The target is a bacterial DUF721 domain-containing protein.

Target sequence: MSFQTLKKTLLTSSLITKHGLRKQIEAAVVVEEAQKTLAKVCDDAVAERVRAHSVRAGILVYVTASSPAASEVRARAGEIVRHLAKVLGTTVVKTIIVRIS

Starting binder sequence: SSAEAAAEARRKKMRAIMKPLRKMFKKFQKEFDEKLKEVKASEEDSEAKEEKIRKIRDEERSLERVMAFIMRDVMDLFMNQ

This is the structural model for those sequences.
Amino acid sequence: MSFQTLKKTLLTSSLITKHGLRKQIEAAVVVEEAQKTLAKVCDDAVAERVRAHSVRAGILVYVTASSPAASEVRARAGEIVRHLAKVLGTTVVKTIIVRIS
Amino acid sequence: SSAEAAAEARRKKMRAIMKPLRKMFKKFQKEFDEKLKEVKASEEDSEAKEEKIRKIRDEERSLERVMAFIMRDVMDLFMNQ
Repeated sequence: MSFQTLKKTLLTSSLITKHGLRKQIEAAVVVEEAQKTLAKVCDDAVAERVRAHSVRAGILVYVTASSPAASEVRARAGEIVRHLAKVLGTTVVKTIIVRIS
Repeated sequence: SSAEAAAEARRKKMRAIMKPLRKMFKKFQKEFDEKLKEVKASEEDSEAKEEKIRKIRDEERSLERVMAFIMRDVMDLFMNQ
């Protein structure tokens, strides 16, 4: 089962279309791609400490308890946005916010 | 009361969405378990098996994260009305 197959199955489900859940599914896909992007753009250590939390109105929020990891993500925010645009095929994410928890 | 009736209607609608969503995700989970079983039973060498198992488990983790996110968002949608 590939991630693209999962996305397609969810978005074509009558459950999703009947209840108007398309935006929720699309947000979940973006957040999952954002999580995968941390390992690619930063490294595995950052990806283990930082969680992609949410996306709304073009703003992607990452959450971490690690101040050094937060600094690394902020430093690479532009690269993350560009990588996400490439993987998603559109500029859904415009801004990254990193929240310390 | 009218407020209590409205709250119960929202919870009923939420359950009507959540139940089939959970069933669909359980179906995907079963497919991963079956694929893992097939790979473990195959006659491929140990290294090829380990690579395939790792890929299947990575996709399984991806499904679990997506499921958790969707369940949270659906729950929030109905709790904030």

All structures and outcomes here are computed predictions, with no experimental measurement behind them.

What does A16E do, at a site in the binder's first helix with no steady target contact?

Result: Predicted binding is essentially unchanged, so the starting design remains the template, the best design so far, on which each variant is built. Glu16 only grazes target His19, which probably explains the tolerance.

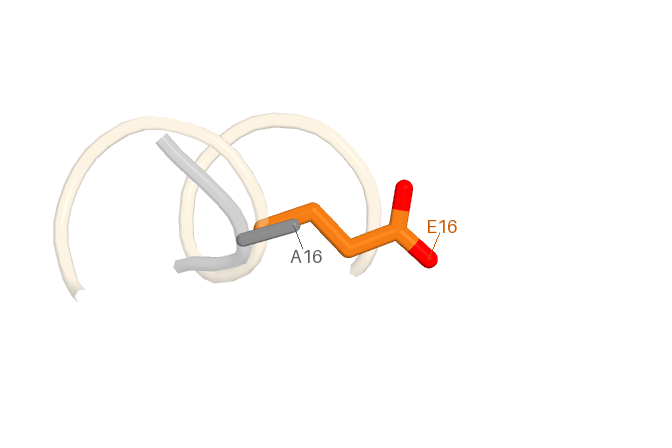
A16E, with the old side chain gray and the new one orange; target residues, otherwise blue, are too distant to appear. Each close-up shows one of several predicted models, with close polar atoms joined by dashes; only those that persist from model to model count as bonds in the text.

What about E59V+F69A in the second helix, where Glu59 hydrogen-bonds to the backbone of target Phe3 and Phe69 covers target Ala27, Ala28 and Val31?

Result: The variant scores below the template. No reliable complex emerges, but alanine plausibly leaves that hydrophobic patch uncovered.

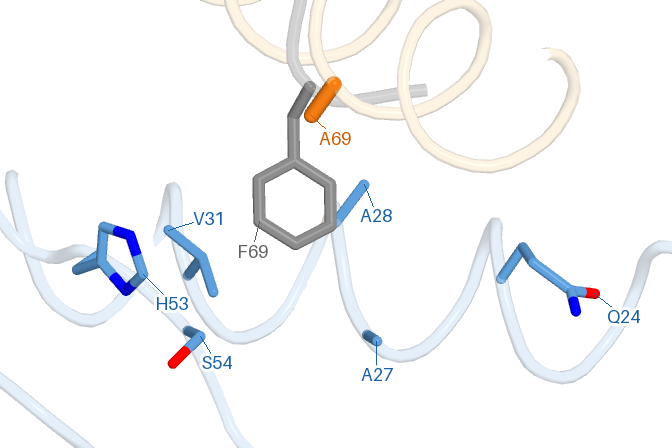
F69A beside target Ala27, Ala28 and Val31.

How does E59L+S62V fare, replacing both the binder's link to target Phe3 and the serine that hydrogen-bonds to target Glu32?

Result: Predicted binding is reduced, and the binder's placement is uncertain. Neither new side chain can form hydrogen bonds, so either substitution could be responsible.

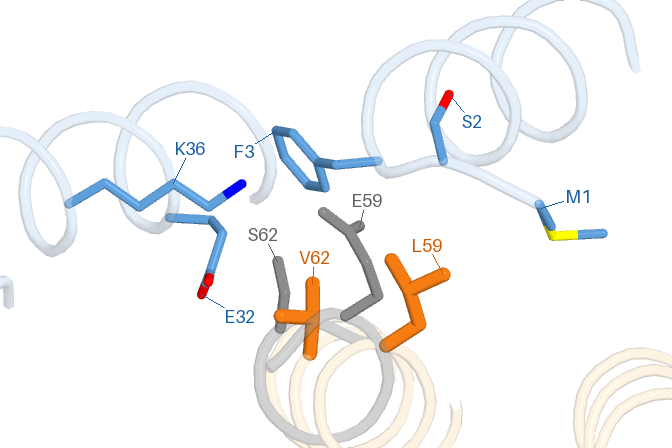
E59L+S62V near target Phe3, Glu32 and Lys36.

Binder Phe28 rests against target Met1, Leu6 and Thr9. What happens with F28I+E59V+F69A, which also changes the partners of target Phe3 and the patch around Ala28?

Result: The predicted effect is negative. There is no dependable structure to inspect, though losing two aromatic rings probably costs hydrophobic contact.

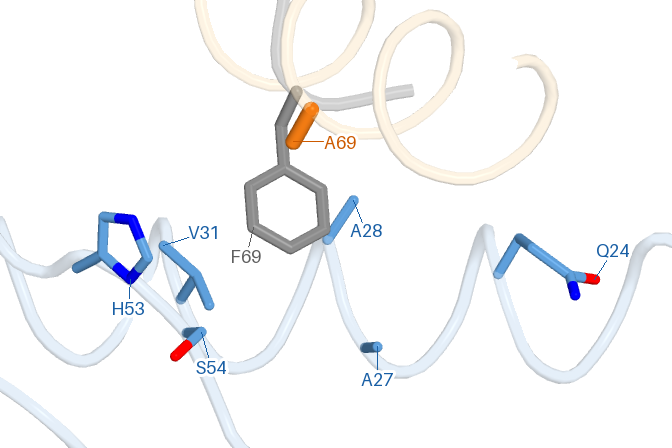
F69A, from the triple substitution, facing target Ala27, Ala28 and Val31.

Binder Arg65 forms a salt bridge with target Glu32. What follows from R65K, which keeps the charge?

Result: The variant is predicted to bind worse, with no well-defined binding mode. Charge alone seems insufficient; arginine's reach and broad hydrogen-bonding group may matter.

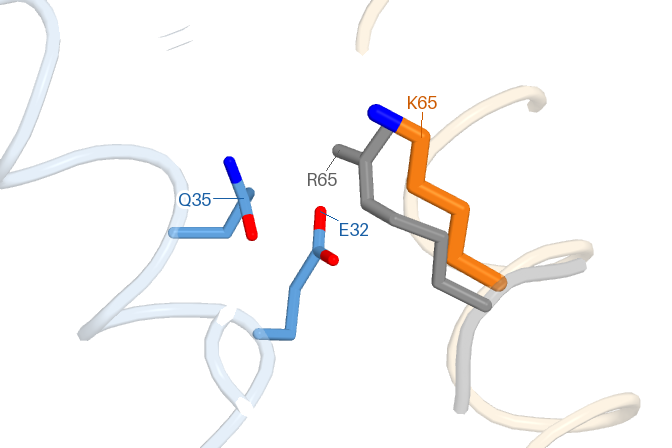
R65K near target Glu32 and Gln35.

What comes of M24I+S62M+R72H, where the old residues meet target Leu10, Glu32 and the His53 backbone, respectively?

Result: The combination is predicted to be damaging. The complex is too uncertain to show why, although exchanging the small hydroxyl side chain of binder Ser62 for methionine is one candidate.

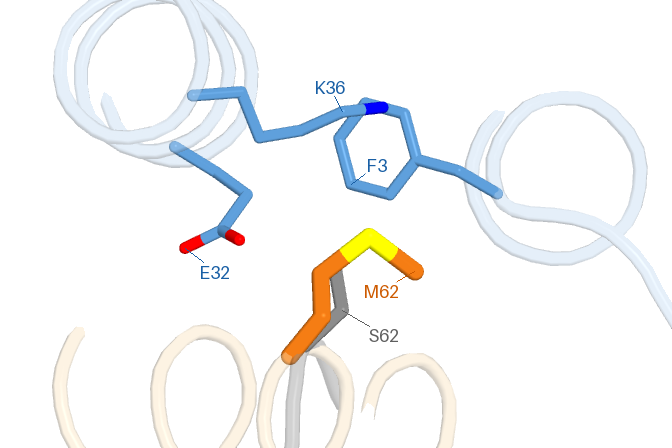
S62M among target Phe3, Glu32 and Lys36.

What does F69G do alone, removing the ring that lies over target Ala27, Ala28 and Val31?

Result: It scores below the template and cannot be placed reliably. This isolates binder Phe69 as important, probably for its packing, though glycine may also destabilize the helix.

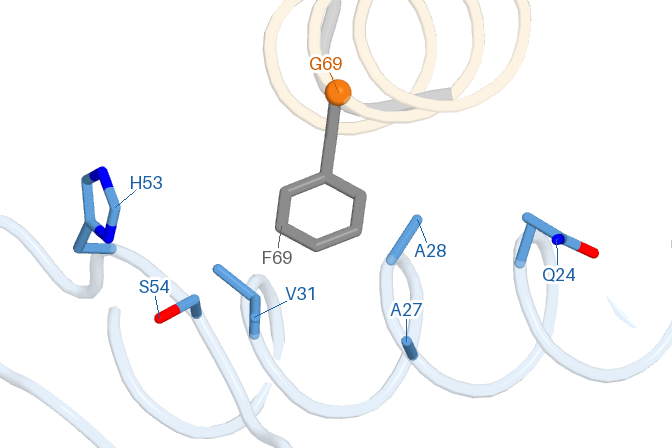
F69G opposite target Ala27, Ala28 and Val31.

And what does F32L do alone, removing the ring that lies against target Met1?

Result: Predicted binding is improved, and this variant becomes the template. Leu32 has no steady target contact here, though it touches Met1 in later models. The contacts do not explain the gain.

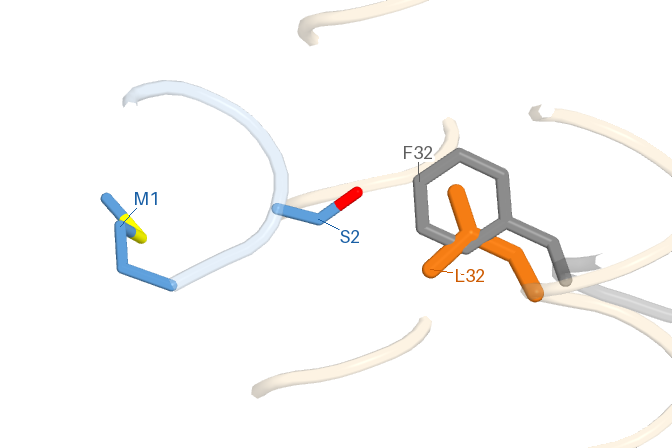
F32L near target Met1 and Ser2.

Binder Pro20 sits against target Leu15, while Leu77 brushes target Leu21 and Gln24. How does P20D+L77M compare?

Result: It scores above the template, and both substitutions are carried forward. Asp20 forms a salt bridge with target Lys18 and a hydrogen bond with His19, while Met77 stays marginal. Elsewhere, some packing shifts and binder Ser62 gains a hydrogen bond to target Lys36. The polar contacts and the removal of a helical proline are plausible causes, but neither substitution is tested alone.

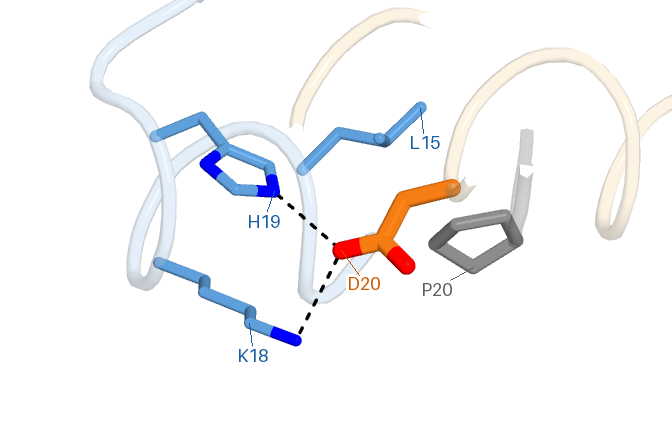
P20D beside target Leu15, Lys18 and His19.

What happens with D20Y+R65H, at the binder's salt bridges to target Lys18 and Glu32?

Result: The predicted effect is strongly negative. Tyr20 lies against target Ser13, Leu15 and Ile16, and His65 hydrogen-bonds to target Glu32. Both salt bridges disappear, and the new contacts apparently cannot compensate.

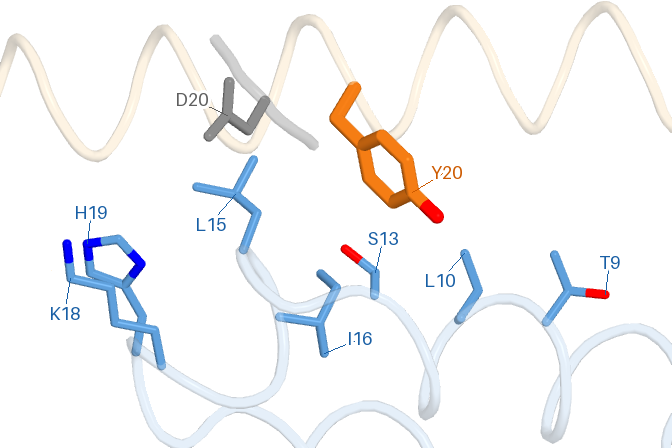
D20Y with target Ser13, Leu15, Ile16, Lys18 and His19.

Binder Phe28 and Leu63 both touch target Leu6, and Ser62 hydrogen-bonds to target Glu32 and Lys36. What does F28I+S62E+L63I bring?

Result: Predicted binding is sharply reduced. Ile63 keeps its contact, but Ile28 hardly reaches the target. Glu62 pairs with target Lys36 while bringing its negative charge close to Glu32. Lost packing and repulsion may both contribute.

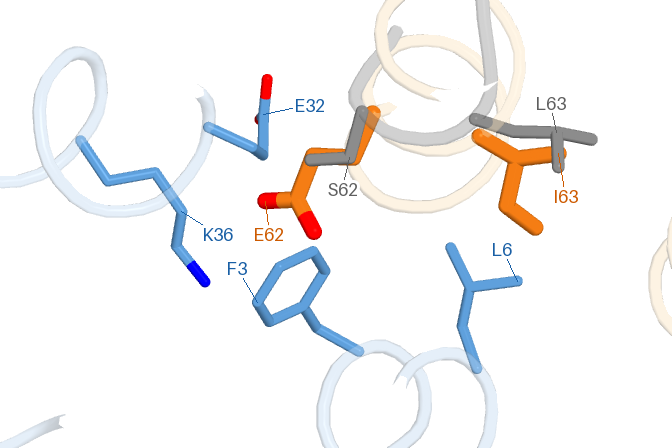
S62E+L63I among target Phe3, Leu6, Glu32 and Lys36.

What about K35R+S62D+R72L? Besides the same serine, it replaces Lys35, which skims target Met1, and Arg72, which hydrogen-bonds to the target's His53 backbone.

Result: The variant scores far below the template, without a trustworthy structure. Aspartate might repel target Glu32, and leucine's side chain cannot supply arginine's hydrogen bond.

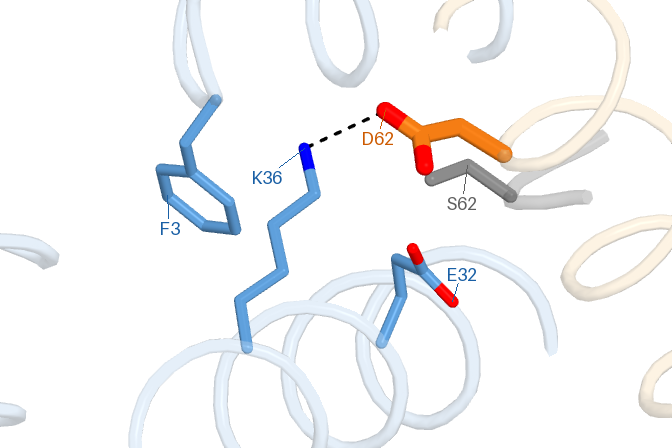
S62D near target Phe3, Glu32 and Lys36.

Binder Lys23 has no lasting contact with the target. What does K23Y change?

Result: The substitution is predicted to be tolerated, scoring about level with the template, and is not kept. Tyr23 also finds no steady partner, suggesting that this site lies outside the interface.

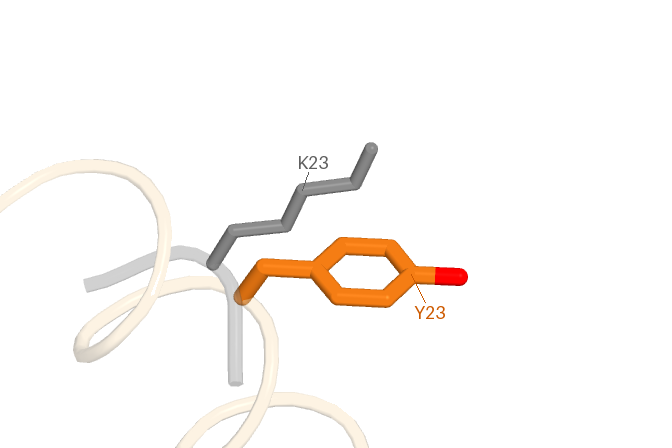
K23Y, with no target residue near enough to draw.

How does I17L+L32P+F69M fare, where the old residues touch target His19, Met1 and the patch around Ala28, respectively?

Result: It is predicted to bind much worse. Leu17 adds contacts with target Leu15 and Leu21, but Pro32 leaves Met1, Met69 misses Ala27, and binder Asp20 loses its salt bridge and hydrogen bond. Proline may also distort the first helix.

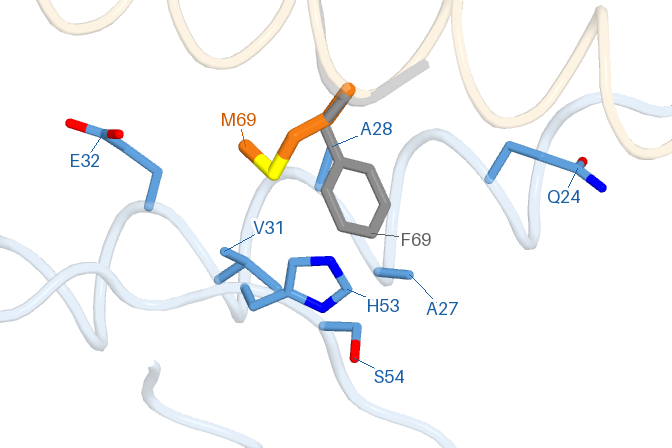
F69M over target Ala27, Ala28 and Val31.

What follows from S62H+F69Q, replacing the serine at target Glu32 and Lys36 and the ring over the Ala28 patch?

Result: The pair is predicted to be severely damaging, and the binding geometry is unresolved. Histidine may be too bulky for its site, and glutamine too polar for the patch.

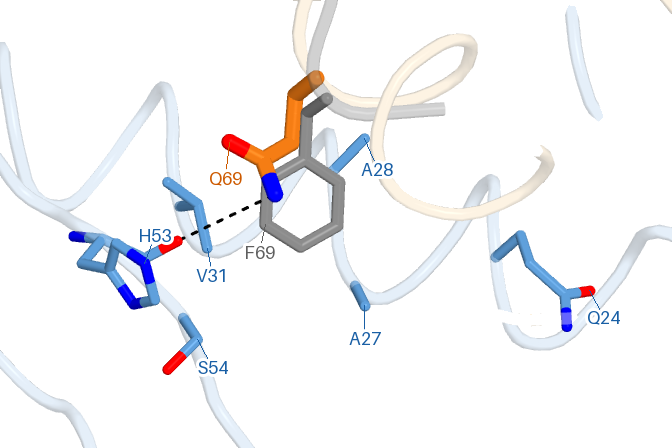
F69Q facing target Ala27, Ala28 and Val31.

Binder Glu31 touches target Met1, Lys35 grazes it, and Glu59 lies along target Met1 to Phe3, hydrogen-bonding to the backbone. What does E31R+K35D+E59V do?

Result: The set is predicted to be advantageous and becomes the template. Arg31 keeps the Met1 contact, Asp35 hydrogen-bonds to that residue's backbone, and Val59 rests on target Ser2. The new bond may offset the one lost, though no substitution can be credited alone. Since E59V is acceptable here, its earlier setbacks may owe more to the accompanying changes.

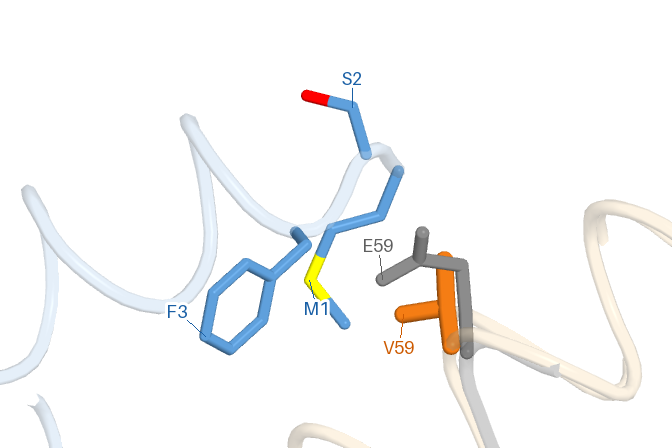
E59V beside target Met1, Ser2 and Phe3.

What about A16V+D20F+F69W? Binder Ala16 skims target His19, Asp20 engages target Lys18 and His19, and Phe69 covers the Ala28 patch and target Ser54.

Result: Predicted binding is greatly reduced. Val16 has no steady contact, while Trp69 still covers the patch and hydrogen-bonds to the target's His53 backbone. Phe20 trades aspartate's polar bonds for packing against target Leu15 and Ile16. That resembles the Tyr20 variant, making it a likely, though unisolated, cause.

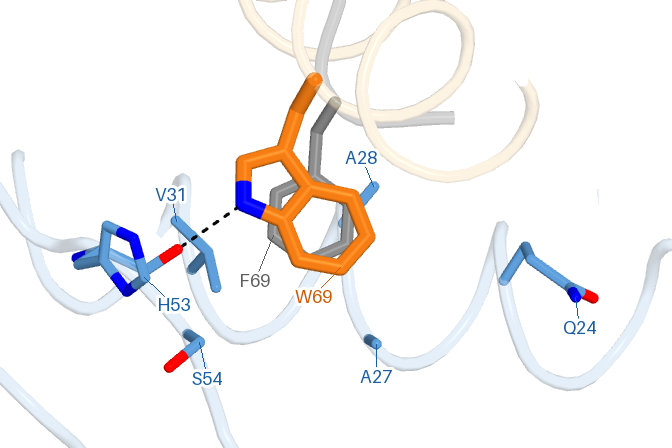
F69W with target Ala27, Ala28, Val31 and His53.

Binder Phe28 now touches target Met1, Leu6, Thr9 and Leu10, with Arg31 on target Met1 and Val59 on Ser2. How does F28V+R31Q+V59F compare?

Result: This variant scores far below the template. Val28 only brushes target Thr9, Gln31 loses contact, and binder Asp35 gives up its hydrogen bond. Phe59 reaches target Thr5 and Leu6, but a ring there apparently cannot make up for these losses.

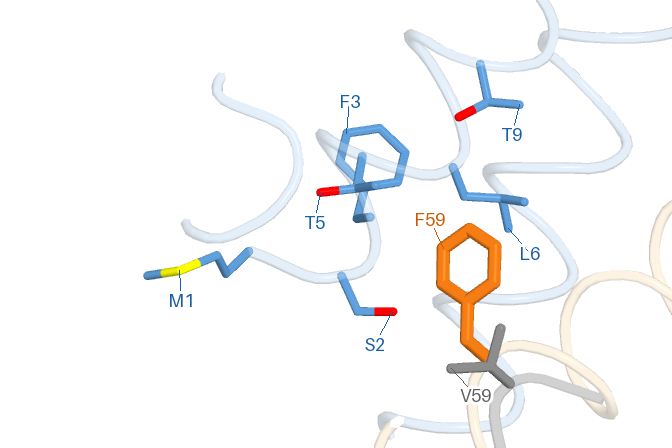
V59F near target Ser2, Thr5 and Leu6.

The best design overall carries P20D+E31R+F32L+K35D+E59V+L77M. It scores far above the starting binder, and its interface is modelled with confidence.

Final binder sequence: SSAEAAAEARRKKMRAIMKDLRKMFKKFQKRLDEDLKEVKASEEDSEAKEEKIRKIRDVERSLERVMAFIMRDVMDMFMNQ

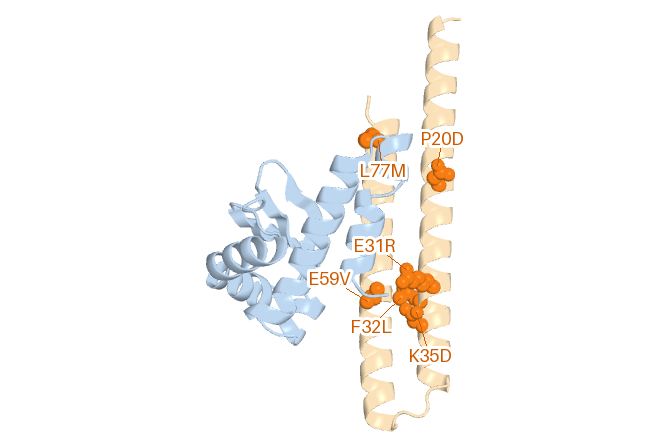
The final complex, with the target pale blue, the binder pale orange and the substituted side chains as orange spheres.

So what does this target want from a binder? The predictions favor two aromatic anchors: Phe69 over target Ala27, Ala28 and Val31, and, on evidence from combined substitutions, Phe28 against target Met1, Leu6, Thr9 and Leu10. They also favor closely matched polar partners: Asp20 for target Lys18 and His19, a small Ser62 for target Glu32 and Lys36, Arg65 for target Glu32, and Arg72 for the target's His53 backbone. Around the target's first residues, they prefer binder Leu32 and the combination of Arg31, Asp35 and Val59.

Binder positions 16 and 23 appear more forgiving. The predictions argue against shrinking either anchor or swapping Arg65 even for lysine. Less directly, they also discourage an aromatic residue at binder position 20, a bulky or acidic one at 62, and proline at 32.